Biochemist: The target is a FadR/GntR family transcriptional regulator from Cytophagales.

Target sequence: MLQRKSLAQEVADLIKQDIQVGVYSVNEKLPSEPELMKKFGVGRSSVREAVKYLEQSGYVNVVQGVGTHVISTTGHQSLVSTLQQADLTELLEVRQFLETKIVEKAALNRNEDQLERMHVVLQKRNQFAKESRPEETVKADVEFHTILAESCGNRLLYELYKVVSVHLAQFFTERYLETETFIRSQKLHEDLFVQIKAQNPVKALKIIKQIIGTV

Starting minibinder: SDDDFSADDEDEDLAEVEEILQELLERAEERLRRSSSPSGRRRIARIKSILRRLLIQVRAYRRNRRGARNSKAFFTRIPAKVLLVLINFSRSQ

Structure prediction before any mutation:
Amino acid sequence: MLQRKSLAQEVADLIKQDIQVGVYSVNEKLPSEPELMKKFGVGRSSVREAVKYLEQSGYVNVVQGVGTHVISTTGHQSLVSTLQQADLTELLEVRQFLETKIVEKAALNRNEDQLERMHVVLQKRNQFAKESRPEETVKADVEFHTILAESCGNRLLYELYKVVSVHLAQFFTERYLETETFIRSQKLHEDLFVQIKAQNPVKALKIIKQIIGTV
Amino acid sequence: SDDDFSADDEDEDLAEVEEILQELLERAEERLRRSSSPSGRRRIARIKSILRRLLIQVRAYRRNRRGARNSKAFFTRIPAKVLLVLINFSRSQ
């Protein structure tokens, strides 16, 4: 692992720790640059760079001529880095939570175009799985669930699911080098489609929980 | 047009987000009652605090969307905030 931590980054981490443990509260002004230089025994450029790191990380806000104020004890946790560090179990739990909400709404709100697209992609999923084409099978599987999320009619749920689906597709592509699991679950996916078409949210919910549990 | 979002459509979308946040808050409270690990309890309590603040923000946005200085920036950022909370909640055993 490459180590690229500068003196400024070390100072930023110490100030971040102080914010997190309550030495500085939200809306409280940080000590001035000279005070921070004295406290940490570092030069002005290191303090300025440390404060810039804290601002970019969402812990403080810098107002020219006024000072630096704490705006959060948690900062910004990068969504990208959080998703990259998430393991498959965590992503599957998030998927289950989202898809149970999505499926109920999709059964109520789907339209005929969405049904046709779901049907087509399920046929492709089955075809690719039987042809032992795992990458194409995973893509078709993820696309089916993405159309389901679109069909729920809630734009925030759809956006949420699209972000999760990118990372699930990466895990599934790496994990599933063969298609046997997708062949075995094809019936459940077809049964789900039937219940979405029939606008039966109760039965659709039971089936999606079975599909997610077989991953 | 591209700016044809109705305030009612946004409110319906955010109603589901509010329900999600409320459900997560209830689950966090249950985990906190059942946790015996001091570090686990601190992590869950922090997540609970974040959930409460986010829920307050969503409720405030919904109450004031027609007469307040609400911006579409809050609406577009909420998916990322919810996803971060969901992942951290799953991580907090």

Structural biologist: All the structures here are computer models, and every effect on binding is predicted from them rather than measured.

Biochemist: What happens when the binder takes the swaps D13E and R46E?

Structural biologist: The modelled interaction is about as strong as before, so the start remains the running best. On binder helix 1, the longer E13 still lies against the target's N154, R155 and L156, but loses the salt bridge to R155 and a backbone hydrogen bond to N154. On helix 2, E46 gains hydrogen bonds to the target's S72 and T73 backbone. Gains and losses may cancel.

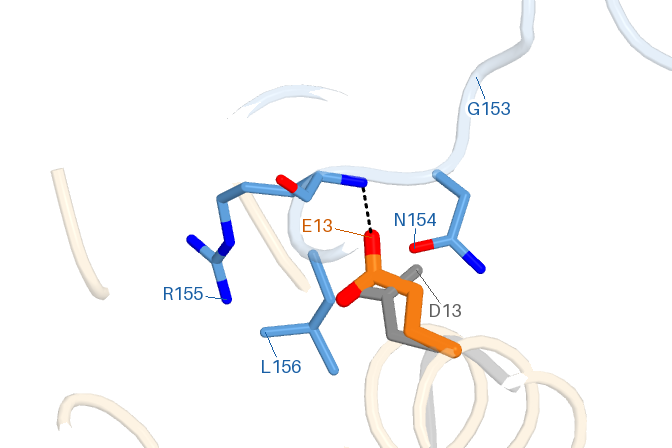
D13E beside target N154, R155 and L156, with the old side chain gray, the new one orange and target residues blue. Each close-up shows one of several predicted models, with close polar atoms joined by dashes; some don't hold up in repeat predictions, and the text doesn't count them.

Biochemist: What about F75I with P79A?

Structural biologist: That pair is predicted to diminish binding and is dropped. On binder helix 3, I75 keeps touching the target's L156 and adds R155. But where P79 meets the target's L156, E159 and L160, alanine reaches only L160. The binder shifts, and its D13 also loses L156. Thinner cover over this leucine is a plausible cause.

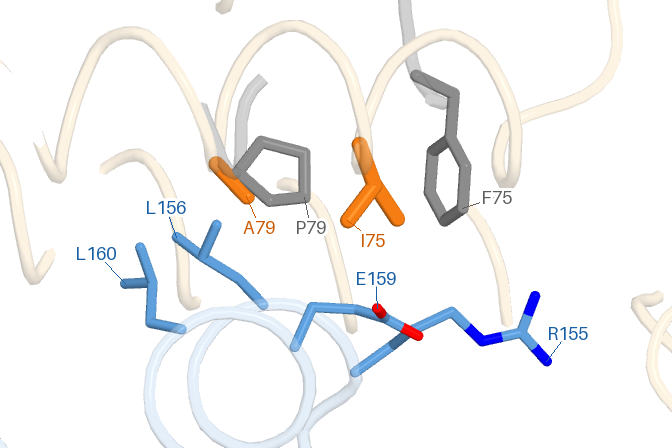
P79A and F75I with target R155, L156, E159 and L160.

Biochemist: And E16W together with V82Y?

Structural biologist: They are predicted to destabilize the complex severely, and the model cannot place the binder reliably. In the running best, binder E16 rests on the target's K105 and L157, and binder V82 on its L160. Either large ring might crowd its site, and tryptophan also removes a negative charge beside a lysine.

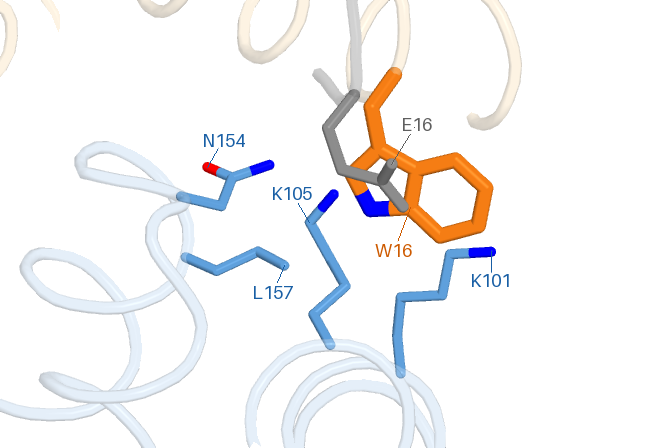
E16W with target K101, K105, N154 and L157.

Biochemist: How does a variant with L14Y and R27K fare?

Structural biologist: The modelled interaction gets much weaker, with no trustworthy bound structure. Both positions are on binder helix 1, where L14 normally touches the target's L156 and R27 its F97. Tyrosine may fit poorly against that leucine, but I cannot separate its effect from the lysine's.

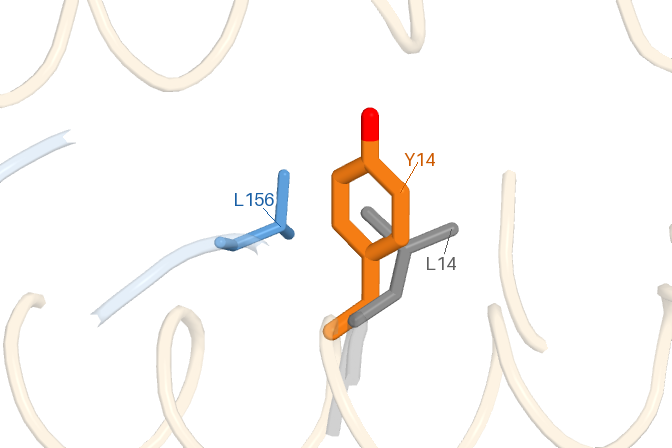
L14Y with target L156.

Biochemist: Suppose two isoleucines become leucines, I20L and I87L?

Structural biologist: Predicted binding hardly changes, and the running best stays. Binder I20 sits against the target's F97 and K101, whereas L20 only grazes L98. Meanwhile, binder L87 keeps the target's T82 and L83 and adds V94. The same greasy bulk, branched differently, seems to trade one contact for another.

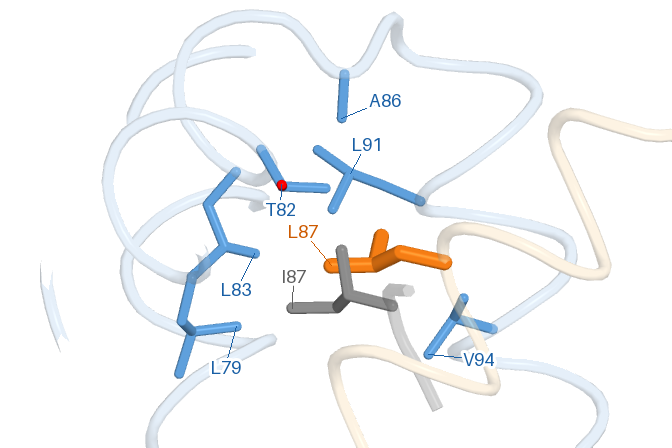
I87L among target T82, L83, L91 and V94.

Biochemist: What do L24I and S90H do?

Structural biologist: They are predicted to diminish binding sharply, leaving the binder's position uncertain. In the running best, binder L24 leans on the target's F97, and binder S90 touches its E90 and hydrogen-bonds to E93. Either arrangement could be disturbed, but there are no dependable new contacts to tell me which.

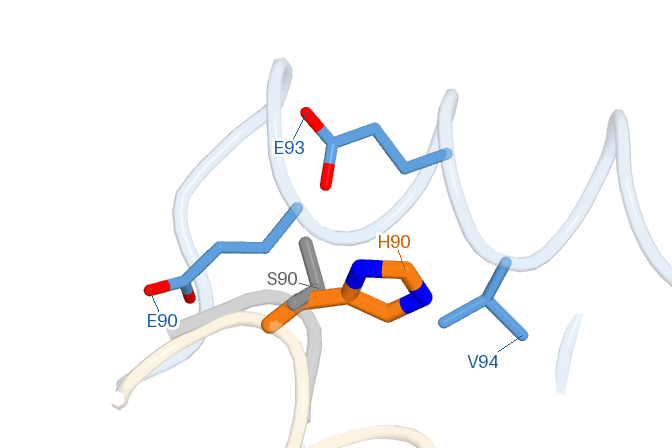
S90H, overlaid on the earlier pose, with target E90, E93 and V94.

Biochemist: How about I50R and S90Y?

Structural biologist: This variant is predicted to stabilize the complex and becomes the running best. Binder Y90, on helix 3, gives up serine's hydrogen bond but spreads over the target's E93, V94 and F97. An aromatic ring could suit that partly hydrophobic surface. Position 50 on helix 2 makes no consistent contact with either side chain, though an indirect contribution remains possible.

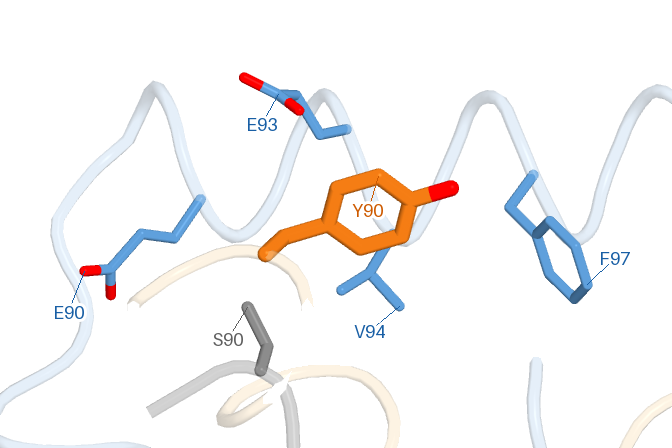
S90Y with target E90, E93, V94 and F97.

Biochemist: On that background, what comes of R46K and L84I?

Structural biologist: The modelled interaction gets stronger, and both swaps join the running best. Binder L84 touches the target's L79 and T82, while I84 lies against S78 and L79, and the binder's A80 now reaches L79 as well. I suspect helix 3 sits more snugly around this leucine. Binder position 46 has no stable contact before or after.

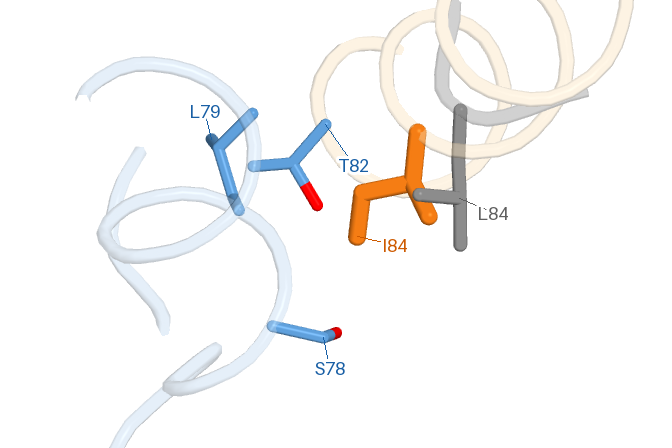
L84I with target S78, L79 and T82.

Biochemist: What is the result of combining L14V, I20T and R91H?

Structural biologist: A large predicted destabilization of the complex, so none is kept. Binder V14 and T20 retain their partners, target L156 for one and F97 and K101 for the other, but offer less hydrocarbon to bury. Binder H91 hydrogen-bonds to the target's E90, but lacks arginine's salt bridge there and its bond to the T82 backbone. Histidine is shorter and mostly uncharged, so it may be a poor partner for glutamate.

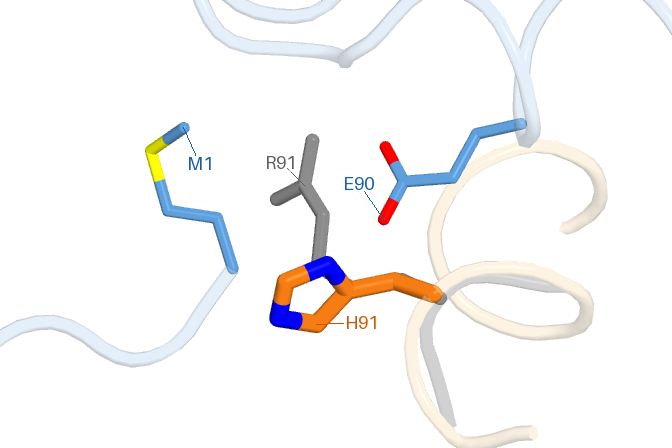
R91H with target M1 and E90.

Biochemist: And if the swaps are E10L and I20V?

Structural biologist: Predicted binding diminishes greatly. Binder E10 only brushes the target's R155, and L10 has no regular partner. Binder V20 still touches the target's F97 and K101. Losing a charge near the arginine or a carbon beside the ring might matter, but the contacts do not account for so large a drop.

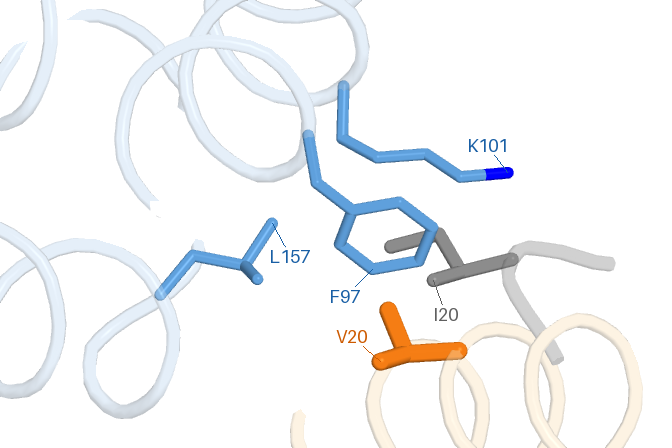
I20V with target F97, K101 and L157.

Biochemist: Where does D13Y with R91H lead?

Structural biologist: To a much weaker modelled interaction. Binder Y13 touches the target's R155 and L156 but has none of aspartate's hydrogen bonds or its salt bridge. The binder moves, and its L14 and F75 come away from L156. H91 again loses the salt bridge to the target's E90, so both ends of the interface may suffer.

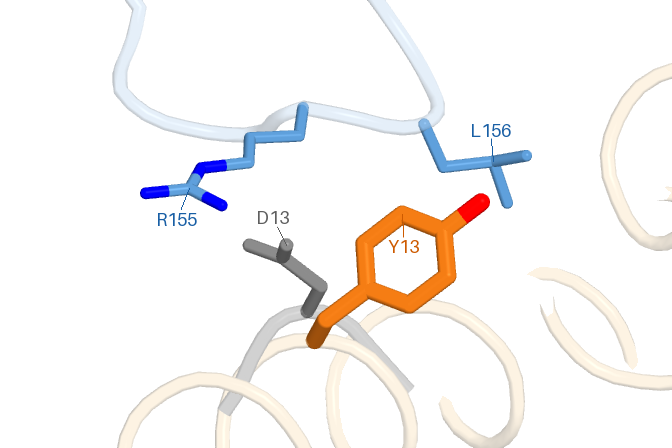
D13Y with target R155 and L156.

Biochemist: What about D13M paired with I20F?

Structural biologist: These are predicted to destabilize the complex heavily, and no reliable binding arrangement emerges. Methionine cannot reproduce binder D13's polar links to the target's R155, and phenylalanine may be too bulky where binder I20 meets the target's F97 and K101. Either could be responsible.

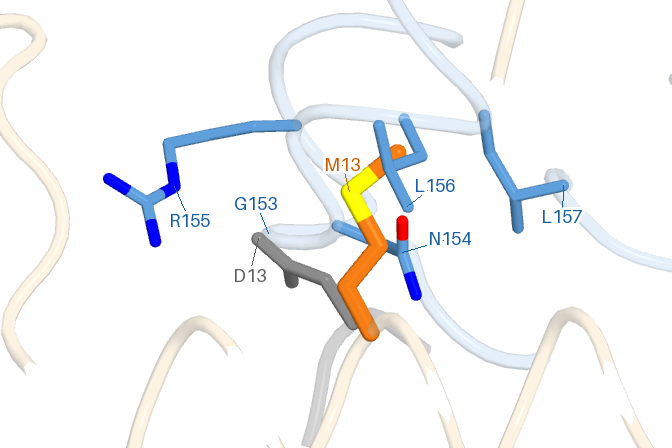
D13M, overlaid on the earlier pose, with target N154, R155, L156 and L157.

Biochemist: How does the binder respond to D9E and I78D?

Structural biologist: Its modelled interaction weakens drastically, and its placement becomes unclear. Binder D9 only skims the target's R155, and glutamate keeps the charge. The likelier cause is I78D on helix 3, which replaces a hydrophobic partner of the target's L156 with a carboxylate that is costly to bury.

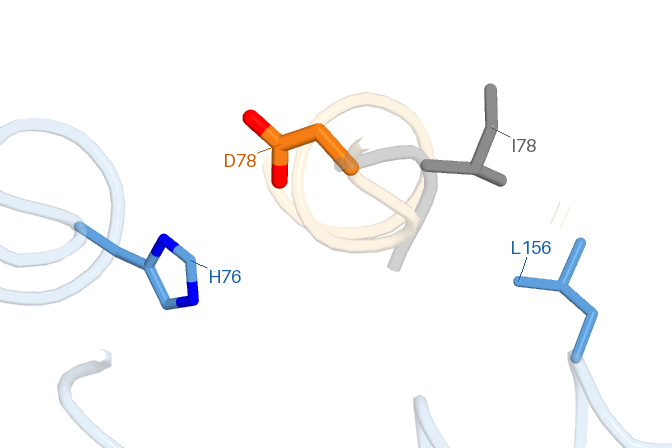
I78D with target H76 and L156.

Biochemist: What does the model make of L24N and R77E?

Structural biologist: The pair is predicted to diminish binding substantially. Binder E77 trades arginine's contact with the target's H76 for hydrogen bonds to T73 and T74. But small, polar N24 scarcely reaches the target's F97, and as the binder shifts, its E23 and L86 lose that ring too. New hydrogen bonds apparently do not make up for the lost packing.

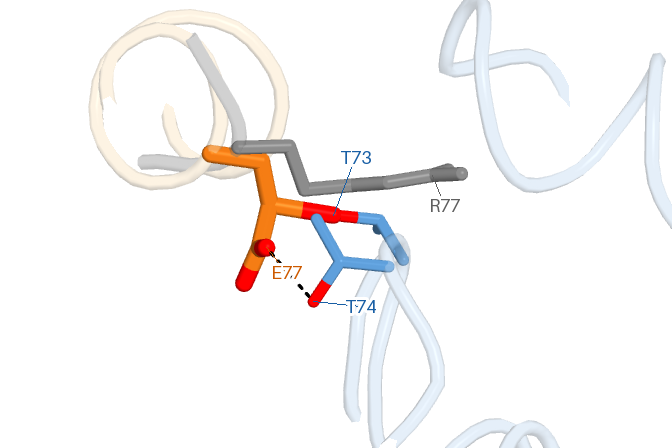
R77E with target T73 and T74.

Biochemist: And the combination of R27K, I84V and L86F?

Structural biologist: The modelled interaction gets far weaker. Binder K27 makes fuller contact with the target's F97 than arginine does, while the smaller V84 keeps the target's L79 but loses S78. Binder F86 adds the target's L98 to leucine's V94 and F97, yet the binder's Y90 loses F97. The added ring may displace its neighbor.

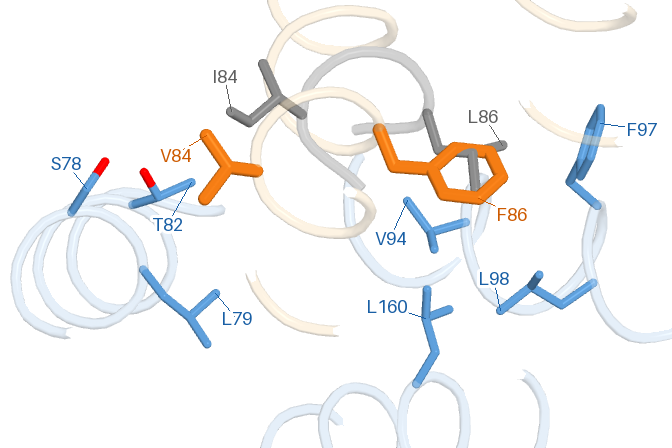
L86F and I84V with target S78, L79, V94, F97 and L98.

Biochemist: What if L86F comes with E10R instead?

Structural biologist: Again, predicted binding diminishes steeply. Binder R10 loses glutamate's faint touch on the target's R155 and puts a like charge in its vicinity. F86 once more gains the target's L98 while binder Y90 loses F97. The repeat casts suspicion on phenylalanine here, though it is never tested alone.

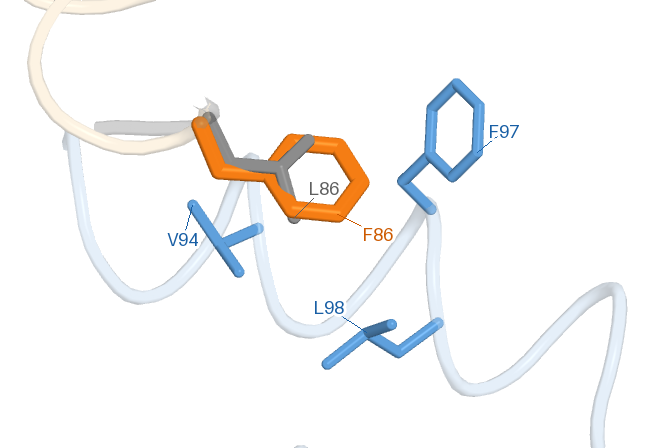
L86F with target V94, F97 and L98.

Biochemist: How do F5L, R77Q and P79I turn out?

Structural biologist: They are predicted to boost binding, and all three enter the running best. Binder I79 touches the target's L156, E159 and L160, where proline in this background reaches only the first two. A larger aliphatic side chain plausibly fills this patch better, consistent with the decline when alanine is there. In the binder's opening loop, L5 meets the target's R155, which F5 no longer does steadily, while Q77 lets go of the target's H76. The credit belongs to the set.

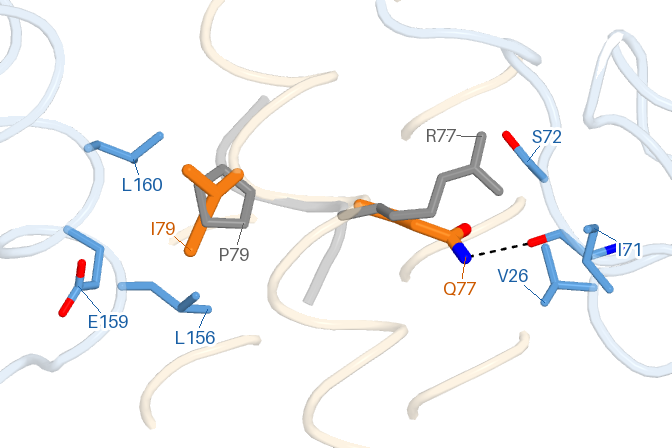
P79I and R77Q with target I71, S72, L156, E159 and L160.

Biochemist: What happens with L5R and Y90A?

Structural biologist: The predicted stability of the complex is essentially unchanged, so the running best stands. Binder R5 loses the target's R155. Binder A90 touches the target's E90 and E93 but gives up V94 and F97, although binder R27 returns to F97 and may compensate. This suggests that tyrosine is dispensable here, and warns against giving it sole credit for the earlier gain.

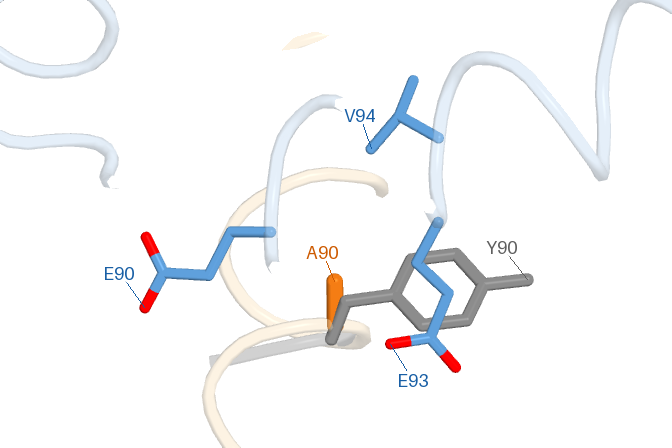
Y90A with target E90, E93 and V94.

Biochemist: So which design is best overall?

Structural biologist: The one carrying F5L, R46K, I50R, R77Q, P79I, L84I and S90Y. It has a confidently modelled interface and is predicted to stabilize the complex far more than the start does.

Final sequence: SDDDLSADDEDEDLAEVEEILQELLERAEERLRRSSSPSGRRRIAKIKSRLRRLLIQVRAYRRNRRGARNSKAFFTQIIAKVLIVLINFYRSQ

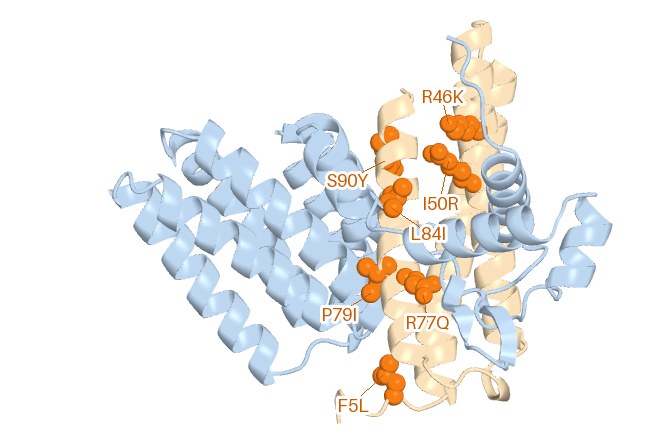
The whole final complex, with the target pale blue, the binder pale orange and side chains that differ from the start as orange spheres.

Biochemist: What does this target want from a binder?

Structural biologist: The predictions favor hydrophobic packing from helices 1 and 3, bordered by complementary charges. Binder L14, V17, F75 and I79 surround the target's L156, with I79, V82 and L83 covering its L160. Binder I20, L24 and L86 meet the target's F97, while A80, I84 and I87 cover the stretch from its S78 to L83. Medium-sized aliphatic side chains suit most of these positions, notably isoleucine at 79 and 84. Position 90 accepts tyrosine or alanine.

At the edges, the models favor an acidic residue at binder position 13 by the target's N154 and R155, glutamates at 16 and 23 facing its K105 and K101, and arginine at 91 facing its E90.

Because the swaps come in groups, the warnings are inferences. The predictions discourage new aromatic rings at binder positions 13, 14, 16, 20, 82 and 86, smaller side chains at 20 and 79, polar replacements at 24 and 78, and histidine at 90 or 91. An extra contact seems to be worth little if it pulls neighboring residues off the target's L156 or F97.